The target is an HMA domain-containing protein from the grasses (Poaceae).

Target sequence: MPTIIVSVDLECGRCRAKIQKVLNRIQEKGEFCIDDIDFDEKNNKVKVTGPFDPDKLADKLCCKACKIIKQIEIVEPRRPSPRRSPRRRSRPRHRRRRRRSRPAAAGYS

Starting nanobody, numbered sequentially along the chain: QVKLEESGGGSVQTGGSLRLTCAASGRTSSIYGMGWFRQAPGKEREFVSGIYRSMAIIGYADSVKGRFTISRDNAKNTVDLQMNSLKPEDTAIYYCAAQSGKDSISKERGYQYWGQGTQVTVSS

This is the structural model for those sequences.
Amino acid sequence: MPTIIVSVDLECGRCRAKIQKVLNRIQEKGEFCIDDIDFDEKNNKVKVTGPFDPDKLADKLCCKACKIIKQIEIVEPRRPSPRRSPRRRSRPRHRRRRRRSRPAAAGYS
Amino acid sequence: QVKLEESGGGSVQTGGSLRLTCAASGRTSSIYGMGWFRQAPGKEREFVSGIYRSMAIIGYADSVKGRFTISRDNAKNTVDLQMNSLKPEDTAIYYCAAQSGKDSISKERGYQYWGQGTQVTVSS
Repeated sequence: MPTIIVSVDLECGRCRAKIQKVLNRIQEKGEFCIDDIDFDEKNNKVKVTGPFDPDKLADKLCCKACKIIKQIEIVEPRRPSPRRSPRRRSRPRHRRRRRRSRPAAAGYS
Repeated sequence: QVKLEESGGGSVQTGGSLRLTCAASGRTSSIYGMGWFRQAPGKEREFVSGIYRSMAIIGYADSVKGRFTISRDNAKNTVDLQMNSLKPEDTAIYYCAAQSGKDSISKERGYQYWGQGTQVTVSS
């Protein structure tokens, strides 16, 4: 899932409140599916993760909060692993060792 | 209509730094973004970093995040890639590329102009 990292001066109370309000409004409208929002005050970054289109969300944020955003970073995720084949669901065939017939030691006979 | 020239490549030891520069010439006002891709022998070309010409929207491949920094100078029509903490796996030909229309920063097919590449070699 893509991650957008938004650089904002989080030590500035007005700037922090503005970015929070913009993100809350974006979530309320439901236009973007956001899984997580992480405020990293130490580094002045807000990390937004979800199955959204990162180019479109970045554009929206620039439109709504351009005065307080210093930078937006889009982090390209790793390529998904190949899915296994549906045919993999067949039960494995057991290879049973053929029983070797032995000459019967006749009980007697 | 746009020409790109890379410079700054070379050889460095593990842990070293290099700075690549890409200079654009020609019809540069039509550029929407610029980026760096790299190709190691036997591998597909992969996105490294990119930057839009307008507001500061930047992309990084996860493998270089925190080590590489992209920056631009719109007046000079240049883009730089500062590469720190280099590893042998960063060895590749690095290509500068430019977008003539707005597109995803990380997708190769969104870039219409390409430089000839510059070799970066990181030795143990």

Every structure and binding outcome here comes from computation rather than experiment.

## Round 1: I57->L

Given I57->L in the binder's CDR2, the variant is expected to bind less well than the starting design, our first reference. I57 nestles against target A58, C62 and I74, whereas the leucine variant cannot be placed reliably. Both side chains are hydrophobic and equal in size, so isoleucine's branching near the backbone probably matters.

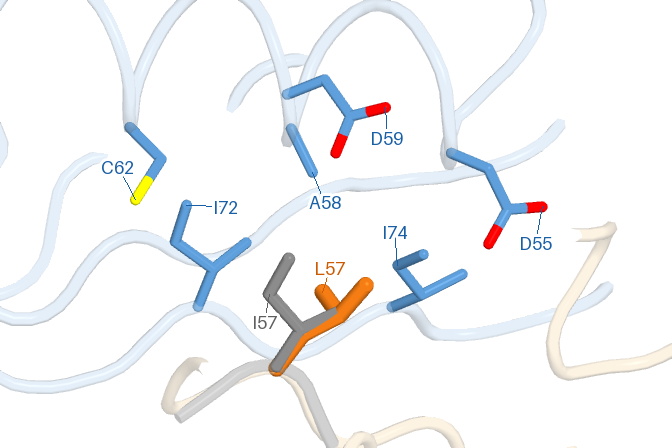
I57->L near target A58, C62 and I74, with the old side chain gray, the new one orange and target residues blue. Throughout, dashed lines are the polar contacts of just the one model drawn; the text counts only contacts that most of the models share.

## Round 2: G59->W and I105->R

The binder is altered by G59->W in CDR2 and I105->R in CDR3, and its predicted grip loosens. G59 only grazes target I74, as I105 does target D55, and the variant has no dependable pose. Tryptophan may be too bulky, but either substitution could be responsible.

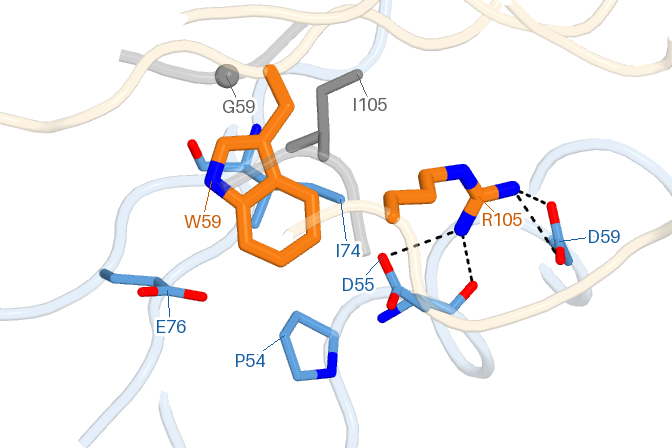
G59->W and I105->R beside target D55, I74 and E76.

## Round 3: S106->K

The S106->K variant, changed in CDR3, is dropped as a weaker predicted binder. S106 rests against target E76 and hydrogen-bonds to it. Lysine offers a complementary charge, yet leaves the binding mode uncertain, suggesting that serine's short reach and hydroxyl fit better here.

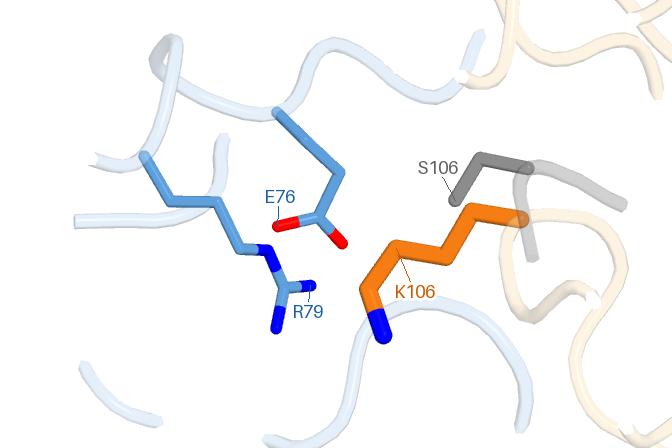
S106->K with target E76 and R79.

## Round 4: I58->P

Computed against the reference, I58->P in CDR2 is negative for binding. Binder I58 touches target Q71 and forms backbone hydrogen bonds with target I72 and I74, pairing with that strand. Proline lacks an amide hydrogen and restricts the backbone, which could explain why no convincing complex emerges.

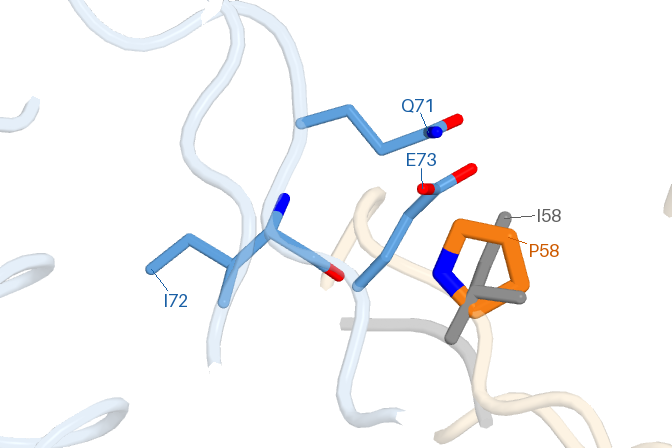
I58->P overlaid beside target Q71, I72 and E73.

## Round 5: I57->L and G59->S

The predicted effect of I57->L with G59->S is weaker binding. Both CDR2 positions lie by target I74 in the reference, and the variant's placement is unclear. Leucine was already unfavorable alone, so we learn only that serine does not rescue it.

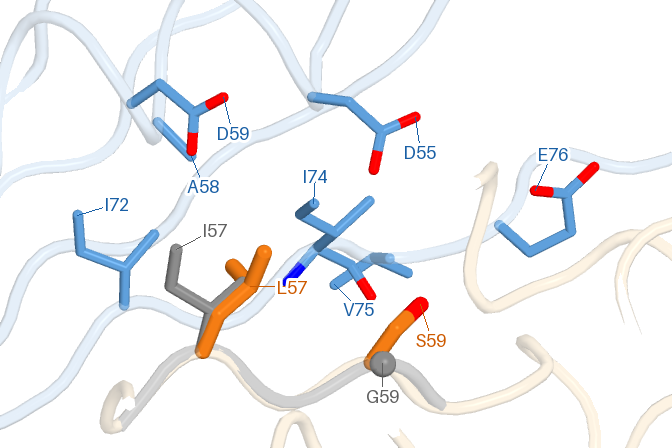
I57->L and G59->S overlaid near target A58, I72 and I74.

## Round 6: K102->R and S106->N

With K102->R and S106->N in CDR3, binding is expected to decrease relative to the reference. K102 forms a salt bridge with target D59, and S106 a hydrogen bond with target E76. The replacements could in principle do the same, but no trustworthy pose results, perhaps because both are larger.

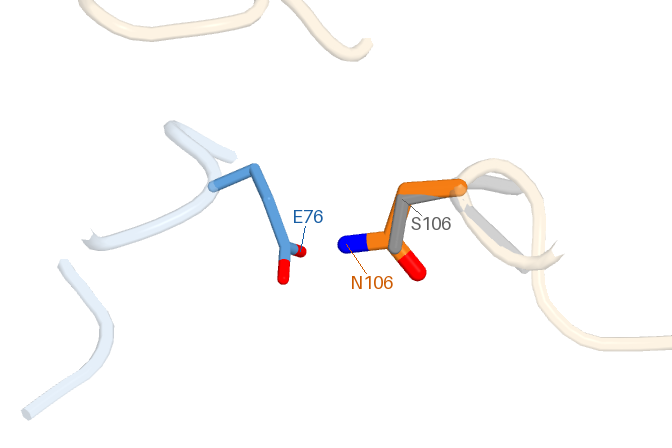
S106->N overlaid next to target E76.

## Round 7: I57->F and S106->V

Given I57->F and S106->V, the variant is expected to fall short of the reference in binding. Its contacts are uncertain. Phenylalanine may crowd the patch formed by target A58, C62 and I74, while valine lacks the hydroxyl that serine offers target E76.

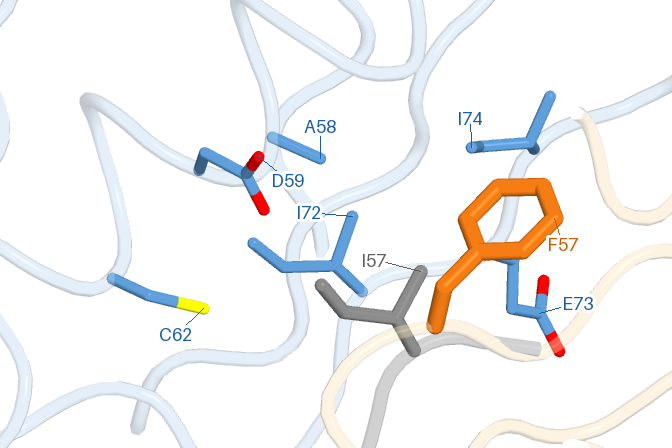
I57->F overlaid among target A58, C62 and I74.

## Round 8: I57->E and I58->L

CDR2 is altered by I57->E and I58->L, and the modelled grip weakens. No clear binding mode remains. Glutamate would bring a charge to the nonpolar patch that I57 covers, a plausible penalty, though leucine might also disturb the strand pairing with target I72 and I74.

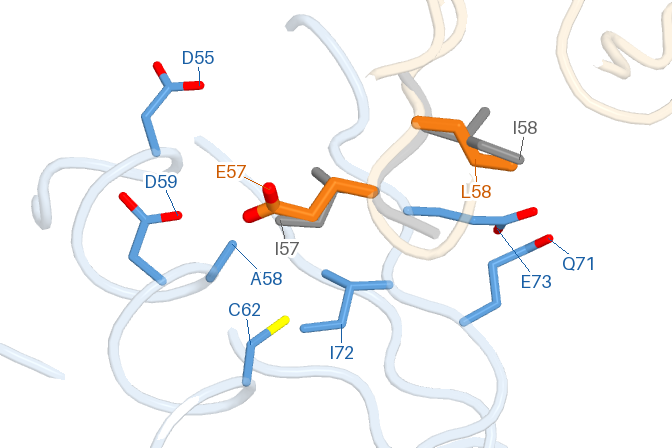
I57->E and I58->L overlaid near target A58, C62 and Q71.

## Round 9: S104->D and S106->I

The variant with S104->D and S106->I in CDR3 is set aside, being predicted to bind worse. S104 brushes target D55, so aspartate there might be repelled, and isoleucine cannot reproduce the side-chain hydrogen bond to target E76. Without a reliable pose, both explanations stay tentative.

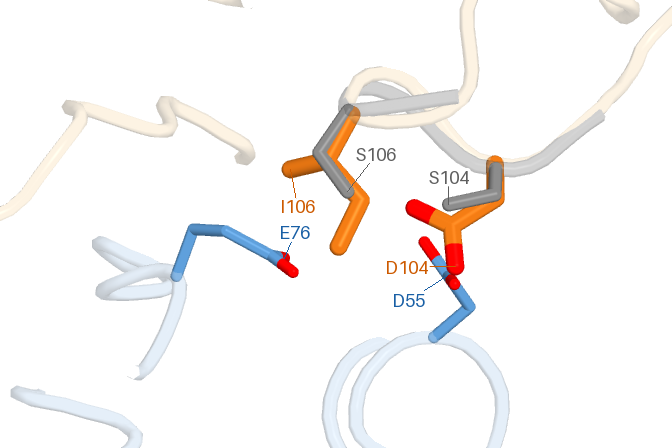
S104->D and S106->I overlaid beside target D55 and E76.

## Round 10: G59->A and K107->R

Computed against the reference, G59->A in CDR2 with K107->R in CDR3 is positive for binding, and this variant becomes the reference. Where glycine hardly reached target I74, alanine's methyl group now sits against it. The pose shifts, and binder I58, Y60 and K65 all gain packing against target E73.

K107 only skimmed target E76, and R107 makes no lasting contact. The contacts thus point toward alanine filling a small hydrophobic gap, although neither substitution is tested alone.

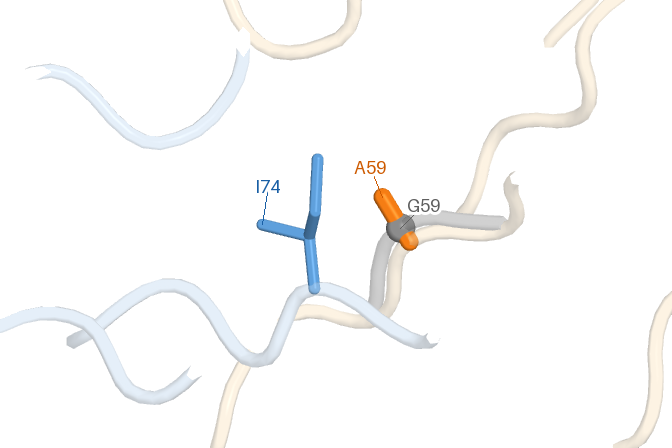
G59->A next to target I74.

## Round 11: A59->S and E108->I

The expected effect of A59->S in CDR2 with E108->I in CDR3 is that binding gets weaker. A59 leans on target I74, while E108 has only a glancing contact with target P103. The variant cannot be positioned with confidence. A hydroxyl may suit I74 poorly, but E108->I could also contribute.

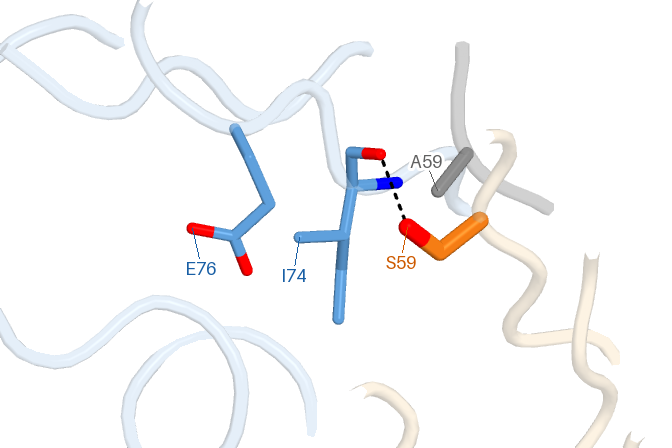
A59->S with target I74 and E76.

## Round 12: I57->R and K102->N

With I57->R and K102->N, binding is expected to fall far below that of the reference. Arginine would put a long, charged side chain on the hydrophobic patch around target C62, and neutral asparagine cannot form the salt bridge to target D59. Disturbing both sites may explain the large drop, though the new contacts are unknown.

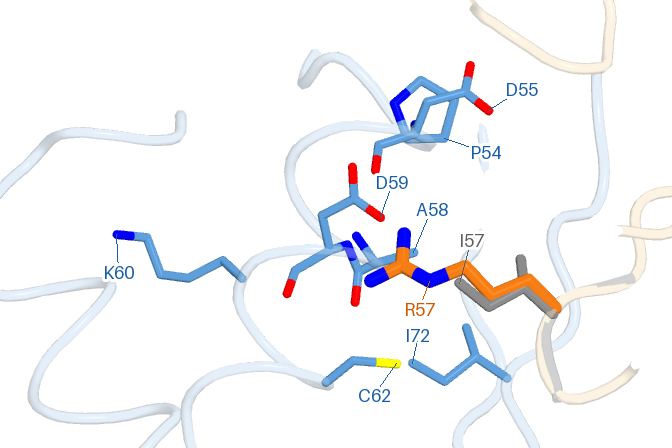
I57->R overlaid among target A58, D59 and C62.

## Round 13: K102->R

Given K102->R alone, the variant is expected to bind less well than the reference. Arginine keeps the salt bridge to target D59, but the binder moves. In its framework, Y60 loses backbone hydrogen bonds to target I74 and E76, and D62 no longer rests on target V75. Accommodating the larger side chain apparently costs strand pairing elsewhere.

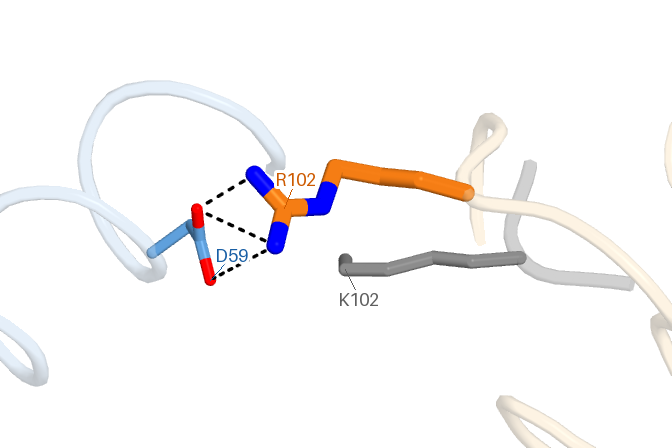
K102->R beside target D59.

## Round 14: S100->L and S104->R

CDR3 is altered by S100->L and S104->R. The predicted grip tightens, and both substitutions join the reference. S104, which by now hydrogen-bonds to target D55, gives way to an arginine that lies along target P54 and D55 and forms a salt bridge with target E76 as the pose adjusts.

Neither S100 nor L100 keeps contact with the target. A long, positive side chain on this acidic surface is the likelier explanation, but an indirect effect of leucine cannot be excluded.

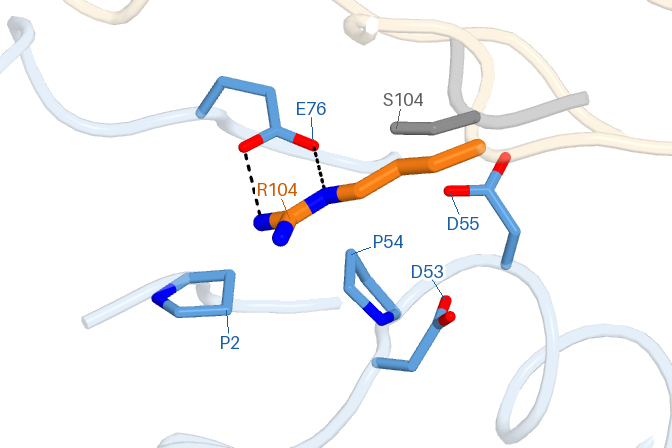
S104->R among target P54, D55 and E76.

## Round 15: I105->P

The I105->P variant is discarded, since it is modelled to bind worse. The backbone of I105 hydrogen-bonds to target D55, whereas proline, with no amide hydrogen, merely touches it. Binder Y52 also loses its hydrogen bond to D55, R104 its packing there, and S106 its hydrogen bond to target E76. A new contact between binder R53 and target C62 seems too little to repay the damage to this polar network.

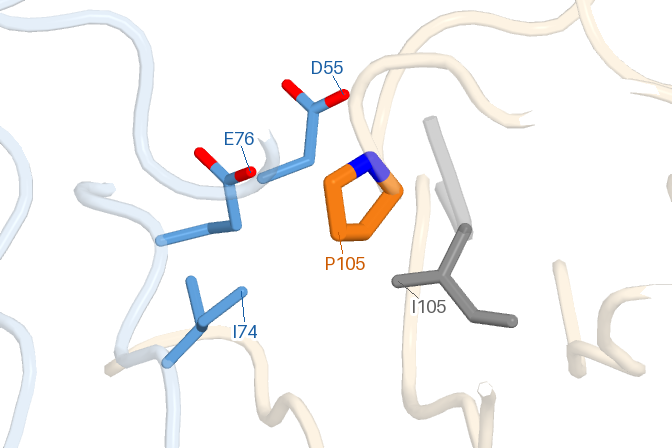
I105->P with target D55, I74 and E76.

## Round 16: A56->P

Computed against the reference, A56->P in CDR2 is strongly positive for binding, and it is kept. The backbone hydrogen bond to target I72 survives, presumably because it uses the binder's carbonyl oxygen, and the ring adds packing against target C62. Proline may also stiffen the loop in its bound shape. Unlike at binder positions 58 and 105, the interface appears not to need an amide hydrogen here.

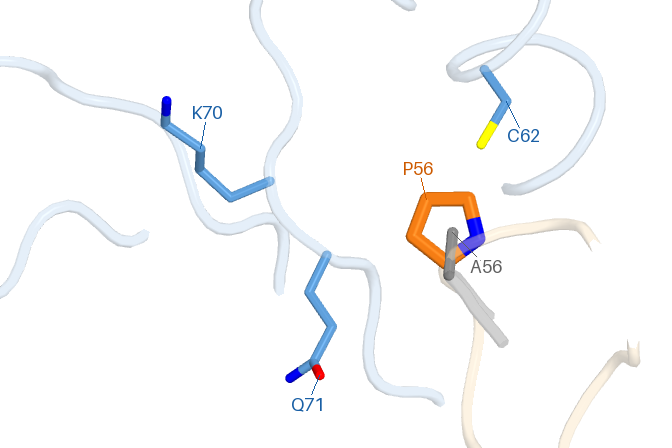
A56->P near target C62, K70 and Q71.

## What this target wants

The best design carries A56->P, G59->A, S100->L, S104->R and K107->R. It is predicted to bind far better than the start, with a confidently modelled interface.

Final sequence: QVKLEESGGGSVQTGGSLRLTCAASGRTSSIYGMGWFRQAPGKEREFVSGIYRSMPIIAYADSVKGRFTISRDNAKNTVDLQMNSLKPEDTAIYYCAAQLGKDRISRERGYQYWGQGTQVTVSS

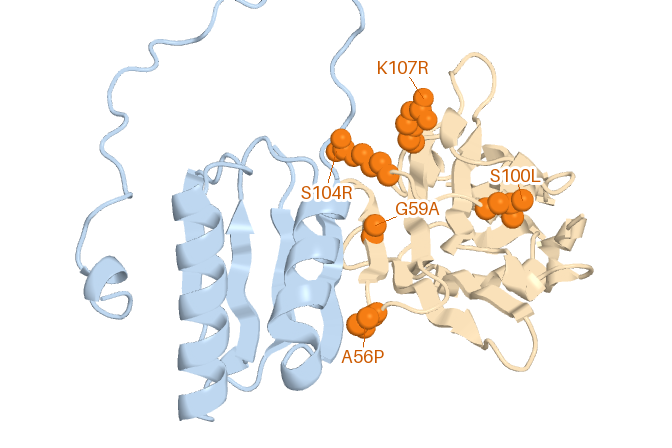
The final complex, with the target pale blue, the binder pale orange and side chains that differ from the start as orange spheres.

The predictions favor a binder whose backbone at positions 56, 58, 60 and 62 pairs with the target strand from I72 to E76. Closely fitted nonpolar side chains support this pairing: proline at 56, isoleucine at 57 and 58, and alanine at 59. In the framework, F47 meets target E76, and K65 forms a salt bridge with target E73.

For the target's other acidic contacts, the predictions favor lysine at binder position 102 facing D59, arginine at 104 and serine at 106 facing E76, and hydrogen bonds to D55 from binder Y52 and the backbone at 105.

They disfavor proline at binder positions 58 and 105, lysine at 106, and even the conservative I57->L and K102->R. Charged or aromatic residues at 57, bulky or polar ones at 59, and other replacements for S106 also look risky, though that evidence comes only from paired substitutions.